# Mutations in a minibinder against a fungal cutinase

The binder covered a surface of cutinase built from loops and short helical stretches, with exposed hydrophobic side chains set among threonines, prolines and acidic residues. All statements about binding here come from computed structures and outcomes, not measurements.

Target sequence: MVGHGVKPGEPHPTPRTASRTMRGTTFFLLFASPFAAVLSSPVAPRADCADVMVIFARGTTEPAPIGTIVGPPLQSALESALQGTGKTLSFQGVDYPASIQGFLEGGDPQGSQTMANDLTDAANACPNAALVTSGYSQGGQLVHNSAKLISSAVSQRIKAAVIFGDPDDGQAVAGVSAANTDVICHVGDDICAGGDLILPPHLTYGADTPAAAAFIVSKL

Starting design, 88 residues: QKKTRKKKKKLSKKEIIEIALRMFQQQFEFVKEMKDNGDDDDDAVEAELESLKSQVEEFYDYYKDNPDYSSDYDYKFKKLLKYLAEDN

The two are predicted to dock like this:
């Protein structure tokens, strides 16, 4: 179901418990000093930017925010592939219904605009981040649609486009070169042929996420 | 030119209902396989079931009063919803 899962960048407001300190303890130096030094690094769960920022659109009927078949294993594969590099990762799902009607319309129109906004917001907020656009199934339709909705300045920030089980296989991702695009379609996947049958080849793309992560890292 | 090259130009309500029912059934069989396989996290299986249930409920509620909605579709959707609900 559509959740308003747009909270990943906003830290849960710290509770007010920090304010009831009370009395007369003058020794808070430890709290301020160590965290300030650490927070000068590029790691950014709080408004700070990650070195690699993935905007990912999940497949039809999958649970928000990133589904189960591709999103989680791709995130894990990227975390592993980046571990020796010192680069940080942000992996963000597109907040959209992932409904069958959206798939039948060629990708949910509002979801496509949301993905374009997510890419644009990441590009503007994080000028040094490497952006990655990615999707599975209907999420692949969103990758294609959103690519046509973003400015050329934002497109130039996309280091890789990676799509699994792409209903639009055969079309370029607008603004992203073929060398920086990886469309992964299994033999026998009817969705990639433009159909609407969900067959086993459409459901096994989790196995391709290590190679997809390596592809992404090669474009950084 | 506005998307006239989509592989299917315009689906009837009946076609939408039929395709959706088949996709829901296929996704349900997939989630059953995830559960039976045992390789997947129980939380992931539960998230898939909850998402599928929510989507089937929304679709059913939207279409059940549509003139093209037949009693055969109604039977199949209600059966799917009952199985997805498990505790109901």
């Amino acid at each position: 179901m559509v959740g308003h899962g747009v909270k990943p960048g906003e830290p849960h407001p710290t509770p007010r418990t920090a304010s009831r300190t009370m009395r007369g303890t003058t020794f808070f130096l430890l709290f301020a000093s160590p965290f300030a030094a650490v927070l000068s690094s590029p790691v950014a769960p709080r408004a700070d930017c990650a070195d690699v920022m993935v905007i990912f659109a999940r497949g039809t009927t999958e649970p928000a925010p990133i589904g189960t078949i591709v999103g989680p294993p791709l995130q894990s594969a990227l975390e592993s592939a980046l571990q020796g590099t010192g680069k940080t990762l942000s992996f963000q799902g597109v907040d959209y219904p992932a409904s069958i009607q959206g798939f039948l319309e060629g990708g949910d129109p509002q979801g496509s605009q949301t993905m374009a906004n997510d890419l644009t917001d990441a590009a503007n907020a994080c000028p040094n981040a490497a952006l990655v656009t990615s999707g599975y199934s209907q999420g692949g339709q969103l990758v294609h649609n959103s690519a046509k909705l973003i400015s050329s300045a934002v497109s130039q920030r996309i280091k890789a486009a990676v799509i699994f089980g792409d209903p639009d296989d055969g079309q370029a991702v607008a603004g992203v070169s073929a060398a920086n695009t990886d469309v992964i379609c299994h033999v026998g996947d009817d969705i990639c042929a433009g159909g609407d049958l969900i067959l086993p080849p459409h459901l096994t793309y989790g196995a391709d996420t290590p190679a997809a992560a390596a592809f992404i890292v090669s474009k950084l | 030119q506005k998307k006239t090259r989509k592989k299917k130009k315009k689906l009837s309500k009946k076609e939408i209902i039929e395709i959706a029912l088949r996709m829901f059934q296929q996704q349900f069989e997939f989630v059953k396989e995830m559960k039976d396989n045992g390789d997947d996290d129980d939380d992931a299986v539960e998230a898939e079931l909850e998402s599928l249930k929510s989507q089937v409920e929304e679709f059913y509620d939207y279409y059940k009063d549509n003139p093209d909605y037949s009693s055969d579709y109604d039977y199949k959707f209600k059966k799917l919803l009952k199985y997805l609900a498990e505790d109901n």

In the starting model, the binder's first helix lay across target I100, F103, L104 and D196 to I198, while its second met T61 to P63, T68, P97 and A98. Each variant added one mutation to the running best, initially the starting design.

## K3->I

Binder K3, in the N-terminal loop, had no steady contact with the target. Against the running best, K3->I was predicted to be equivalent, and it was not kept. The pose shifted and the isoleucine reached target A193, but this peripheral contact apparently added little.

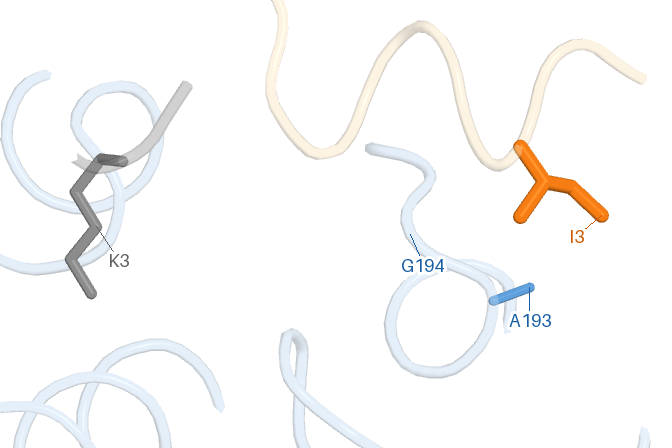
K3->I near target A193 and G194, with the old binder laid onto the new pose (old side chain gray, new orange, target residues blue). Only one of the repeated predictions is pictured each time, with dashes for its possible hydrogen bonds; a bond that most other predictions lack is treated as absent in the text.

## I16->V

Binder I16, in the first helix, rested against target L104. The modelled interaction was essentially unaffected by I16->V, and I16 stayed. Valine still reached L104 in a shifted pose, suggesting that either branched hydrophobic side chain could serve.

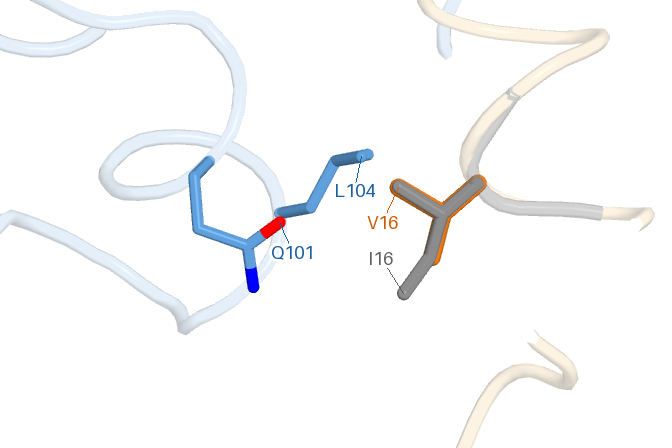
I16->V near target Q101 and L104, with the old binder laid onto the new pose.

## Q55->H

Binder Q55, in the second helix, lay against target T61 and hydrogen-bonded to the backbone of P97 and A98. The Q55->H variant was predicted to bind better and became the running best. Histidine kept all these contacts, while the pose shifted and binder R22 lost its hydrogen bond to the backbone of target D196. The contacts did not explain the gain, although a compact ring may present polar groups with less flexibility than glutamine.

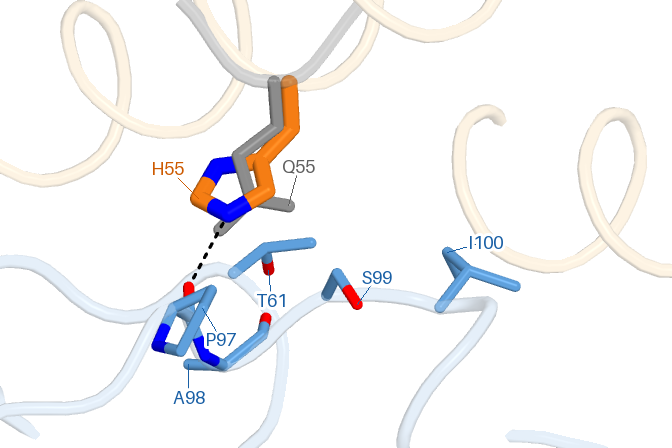
Q55->H with target T61, P97, A98, S99 and I100.

## A20->L

Binder A20, in the first helix, sat against target I100. Compared with the running best, A20->L was predicted to be far weaker and was discarded. The variant could not be placed reliably on the target, so its contacts were unknown. The helix probably approached I100 too closely to accommodate leucine.

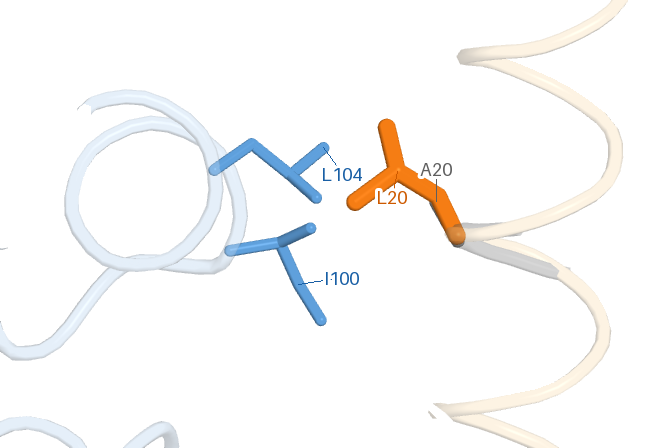
A20->L near target I100 and L104, with the variant laid onto the earlier design's pose.

## H55->Y

Binder H55 contacted target T61 and hydrogen-bonded to the P97 and A98 backbone. The computed interaction suffered greatly with H55->Y, so histidine remained. Tyrosine kept T61 and the P97 bond, touched A98 and S99, and hydrogen-bonded to target R58. However, the A98 bond disappeared, and binder A47 and E48 lost contact with target P63. A site that accepted glutamine and histidine may have fitted the longer tyrosine only at the expense of packing along the helix.

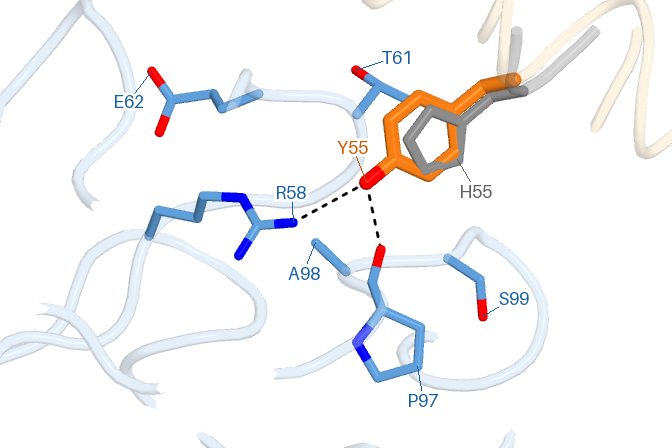
H55->Y with target R58, T61, E62, P97, A98 and S99.

## R5->G

Binder R5, in the N-terminal loop, only grazed target G194. The R5->G variant was expected to bind about equally well and was not adopted. Glycine made no steady contact, implying that the arginine had contributed little.

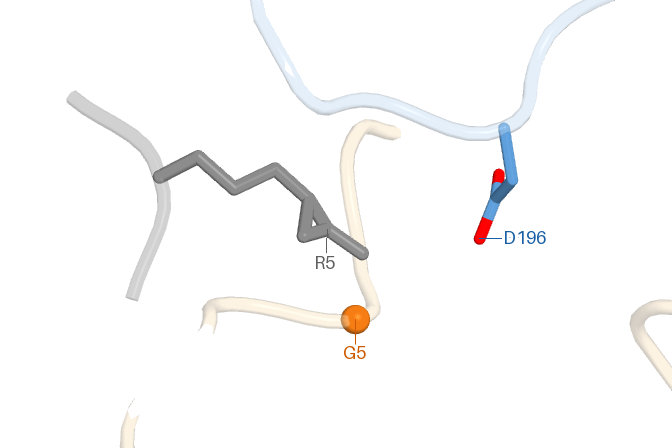
R5->G near target D196, with the old binder laid onto the new pose.

## D40->Y

Binder D40, in the loop between the first two helices, had no lasting contact with the target. Predicted binding was stronger with D40->Y, and this variant became the running best. The tyrosine settled against target T68, while the pose shifted and binder E48 lost its packing against P63 and T68. The ring probably covered surface that the short, charged aspartate could not. Removing a charge from an acidic binder loop may also have helped.

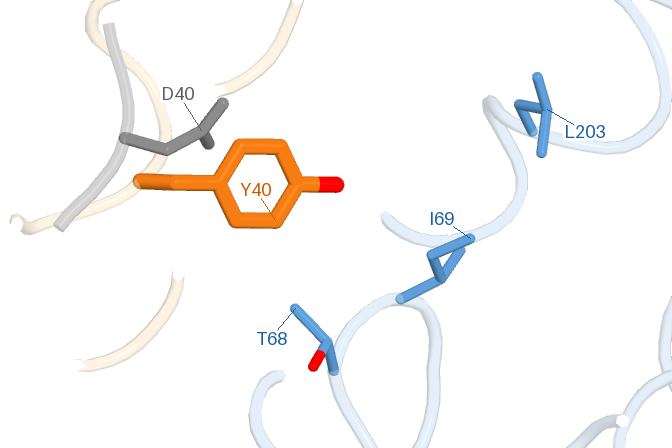
D40->Y with target T68, I69 and L203.

## T4->F

Binder T4, in the N-terminal loop, did not engage the target. The modelled interaction was little changed by T4->F, which was not kept. The pose shifted, but phenylalanine found no steady partner, so its hydrophobic surface apparently went unused.

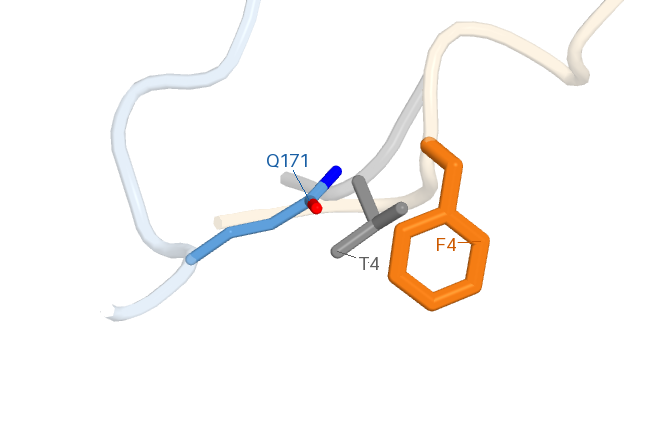
T4->F near target Q171.

## K7->N

Binder K7 had touched target G194 and G195 in the starting design but had no steady contact in the running best. The K7->N variant was predicted to bind about as well, and K7 stayed. Asparagine made no contact either, suggesting that this loop charge was dispensable.

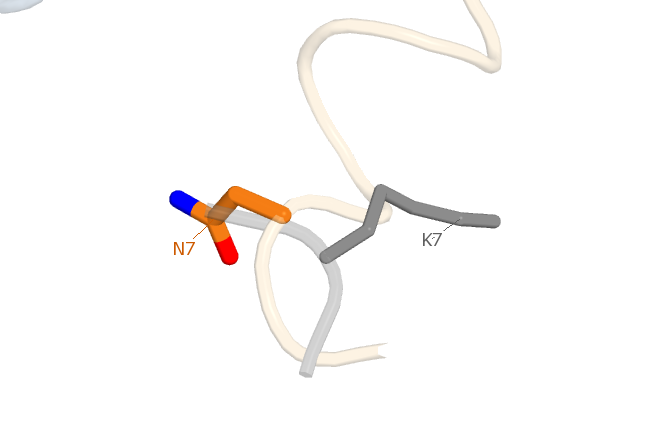
K7->N, with no target residue close enough to draw.

## A47->V

Binder A47, in the second helix, rested on target P63. Relative to the running best, A47->V was computed to be much weaker and was dropped. Valine still touched P63, but the pose shifted. Binder E48 regained packing against target T68, while Y40 lost it and R5 left target G194. The branched side chain was probably too bulky for this close approach, and valine also favors helices less than alanine does.

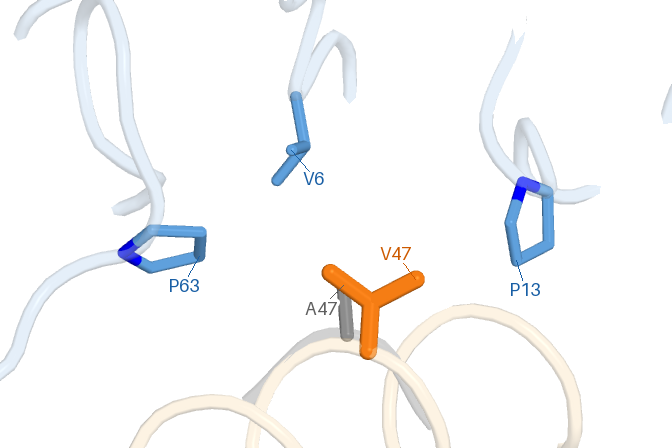
A47->V near target V6, P13 and P63, with the old binder laid onto the new pose.

## K2->R

Binder K2, near the N-terminus, had no persistent target contact. The predicted interaction was largely unaffected by K2->R, which was not retained. Arginine preserved the charge and likewise found no partner. The pose shifted and binder R5 left target G194, at no evident cost.

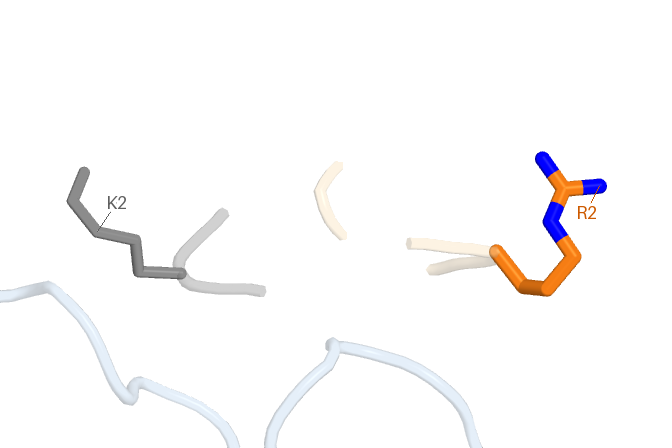
K2->R, with the old binder laid onto the new pose and no target residue close enough to draw.

## E58->D

Binder E58, in the second helix, made no steady contact with the target. The E58->D variant was expected to bind about equally well, and E58 remained. Aspartate also stayed clear of the target. The shifted pose separated binder R5 from target G194 and binder F24 from target T61, so neither contact appeared essential.

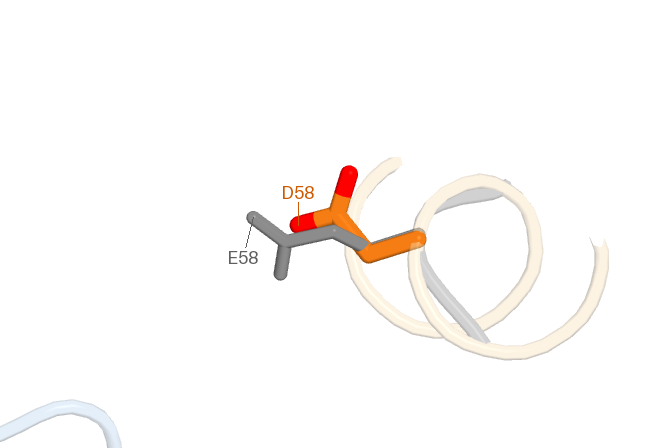
E58->D, with no target residue close enough to draw.

## K3->V

Binder K3 still lacked a steady partner on the target. Against the running best, K3->V was predicted to be equivalent and was not kept. Valine made no lasting contact, and the shifted pose lost the contact between binder R5 and target G194. Together with the isoleucine result, this suggested that hydrophobicity here offered little.

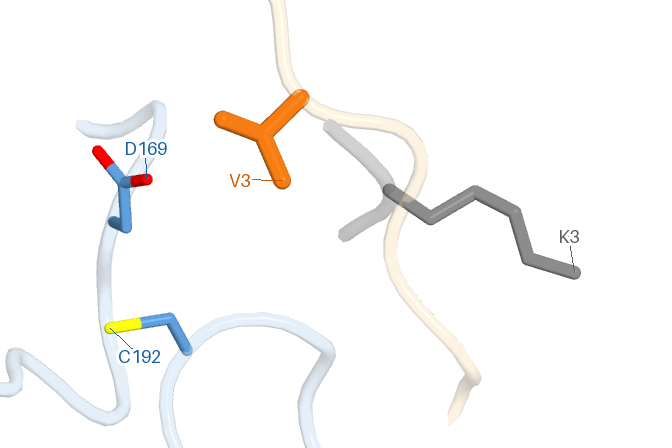
K3->V near target D169 and C192, with the old binder laid onto the new pose.

## K79->Q

Binder K79, in the third helix, did not engage the target. The computed interaction was about the same with K79->Q, and K79 stayed. Glutamine made no contact either, consistent with a position outside the interface.

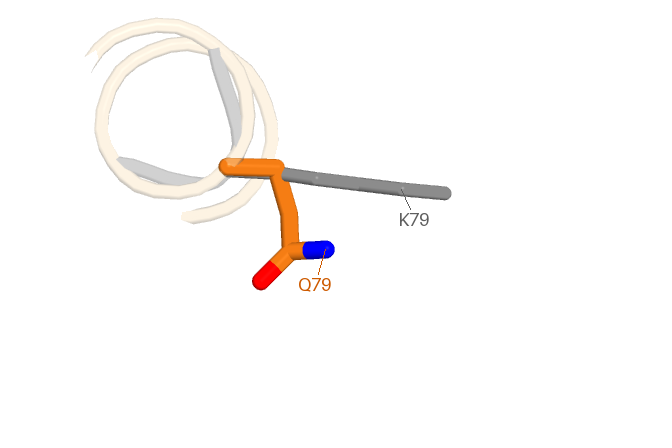
K79->Q, with no target residue close enough to draw.

## M34->N

Binder M34, in the first helix, only brushed target T68. The M34->N variant was predicted to bind worse and was discarded. Asparagine made no steady contact, and in the shifted pose binder F30, Y40 and R5 lost their contacts with target I69, T68 and G194, respectively. Methionine may have supported F30 and Y40 in a way that a short, polar residue with lower helix propensity could not.

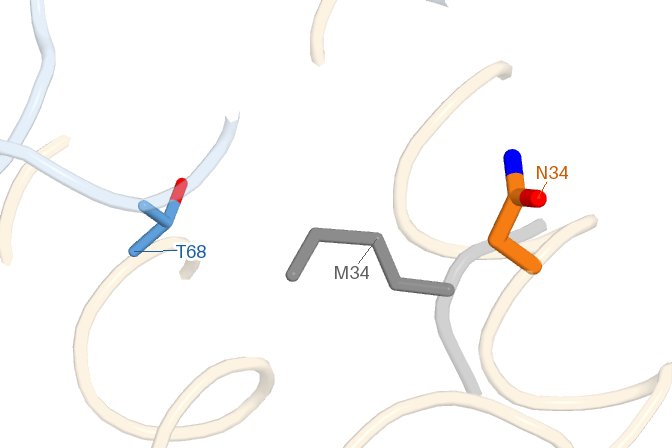
M34->N with target T68.

## Final design

The overall best carried Q55->H and D40->Y. It was predicted to bind better than the starting design, with a confidently modelled interface.

Final sequence: QKKTRKKKKKLSKKEIIEIALRMFQQQFEFVKEMKDNGDYDDDAVEAELESLKSHVEEFYDYYKDNPDYSSDYDYKFKKLLKYLAEDN

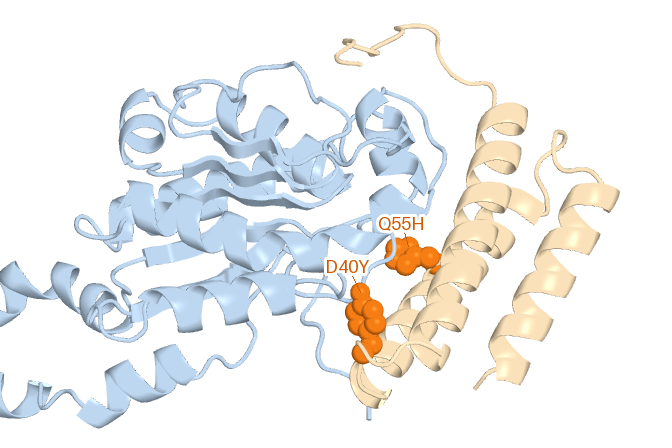
The final complex, with the target pale blue, the binder pale orange and the side chains that differ from the start as orange spheres.

## What the predictions favor

The favored design covered two hydrophobic regions. Binder L11, I16, I19, A20, M23 and F24 covered the patch at target I100, F103 and L104, with M23 extending to I198, while binder F30 met I69 and L203. Polar contacts accompanied them: binder R22 formed a salt bridge with target D196, Q26 hydrogen-bonded to the I198 backbone, Q27 to T61, E48 to T68, and S51 to the T61 and E62 backbone. Most of these positions were never mutated, so their roles were inferred from the model alone.

Among the tested binder positions, the predictions favored small alanines at 20 and 47, facing target I100 and P63, and either isoleucine or valine at 16, against L104. They preferred tyrosine at 40, against target T68, and methionine nearby at 34. At 55, histidine was favored, although in the final model it retained only its packing against target T61.

The predictions argued against added bulk at binder positions 20 and 47, tyrosine at 55 and asparagine at 34. Mutations in the N-terminal loop and at 58 and 79 made little difference. Additional contacts were no guarantee of better predicted binding, and were most promising when they left the close fit of the two interface helices intact.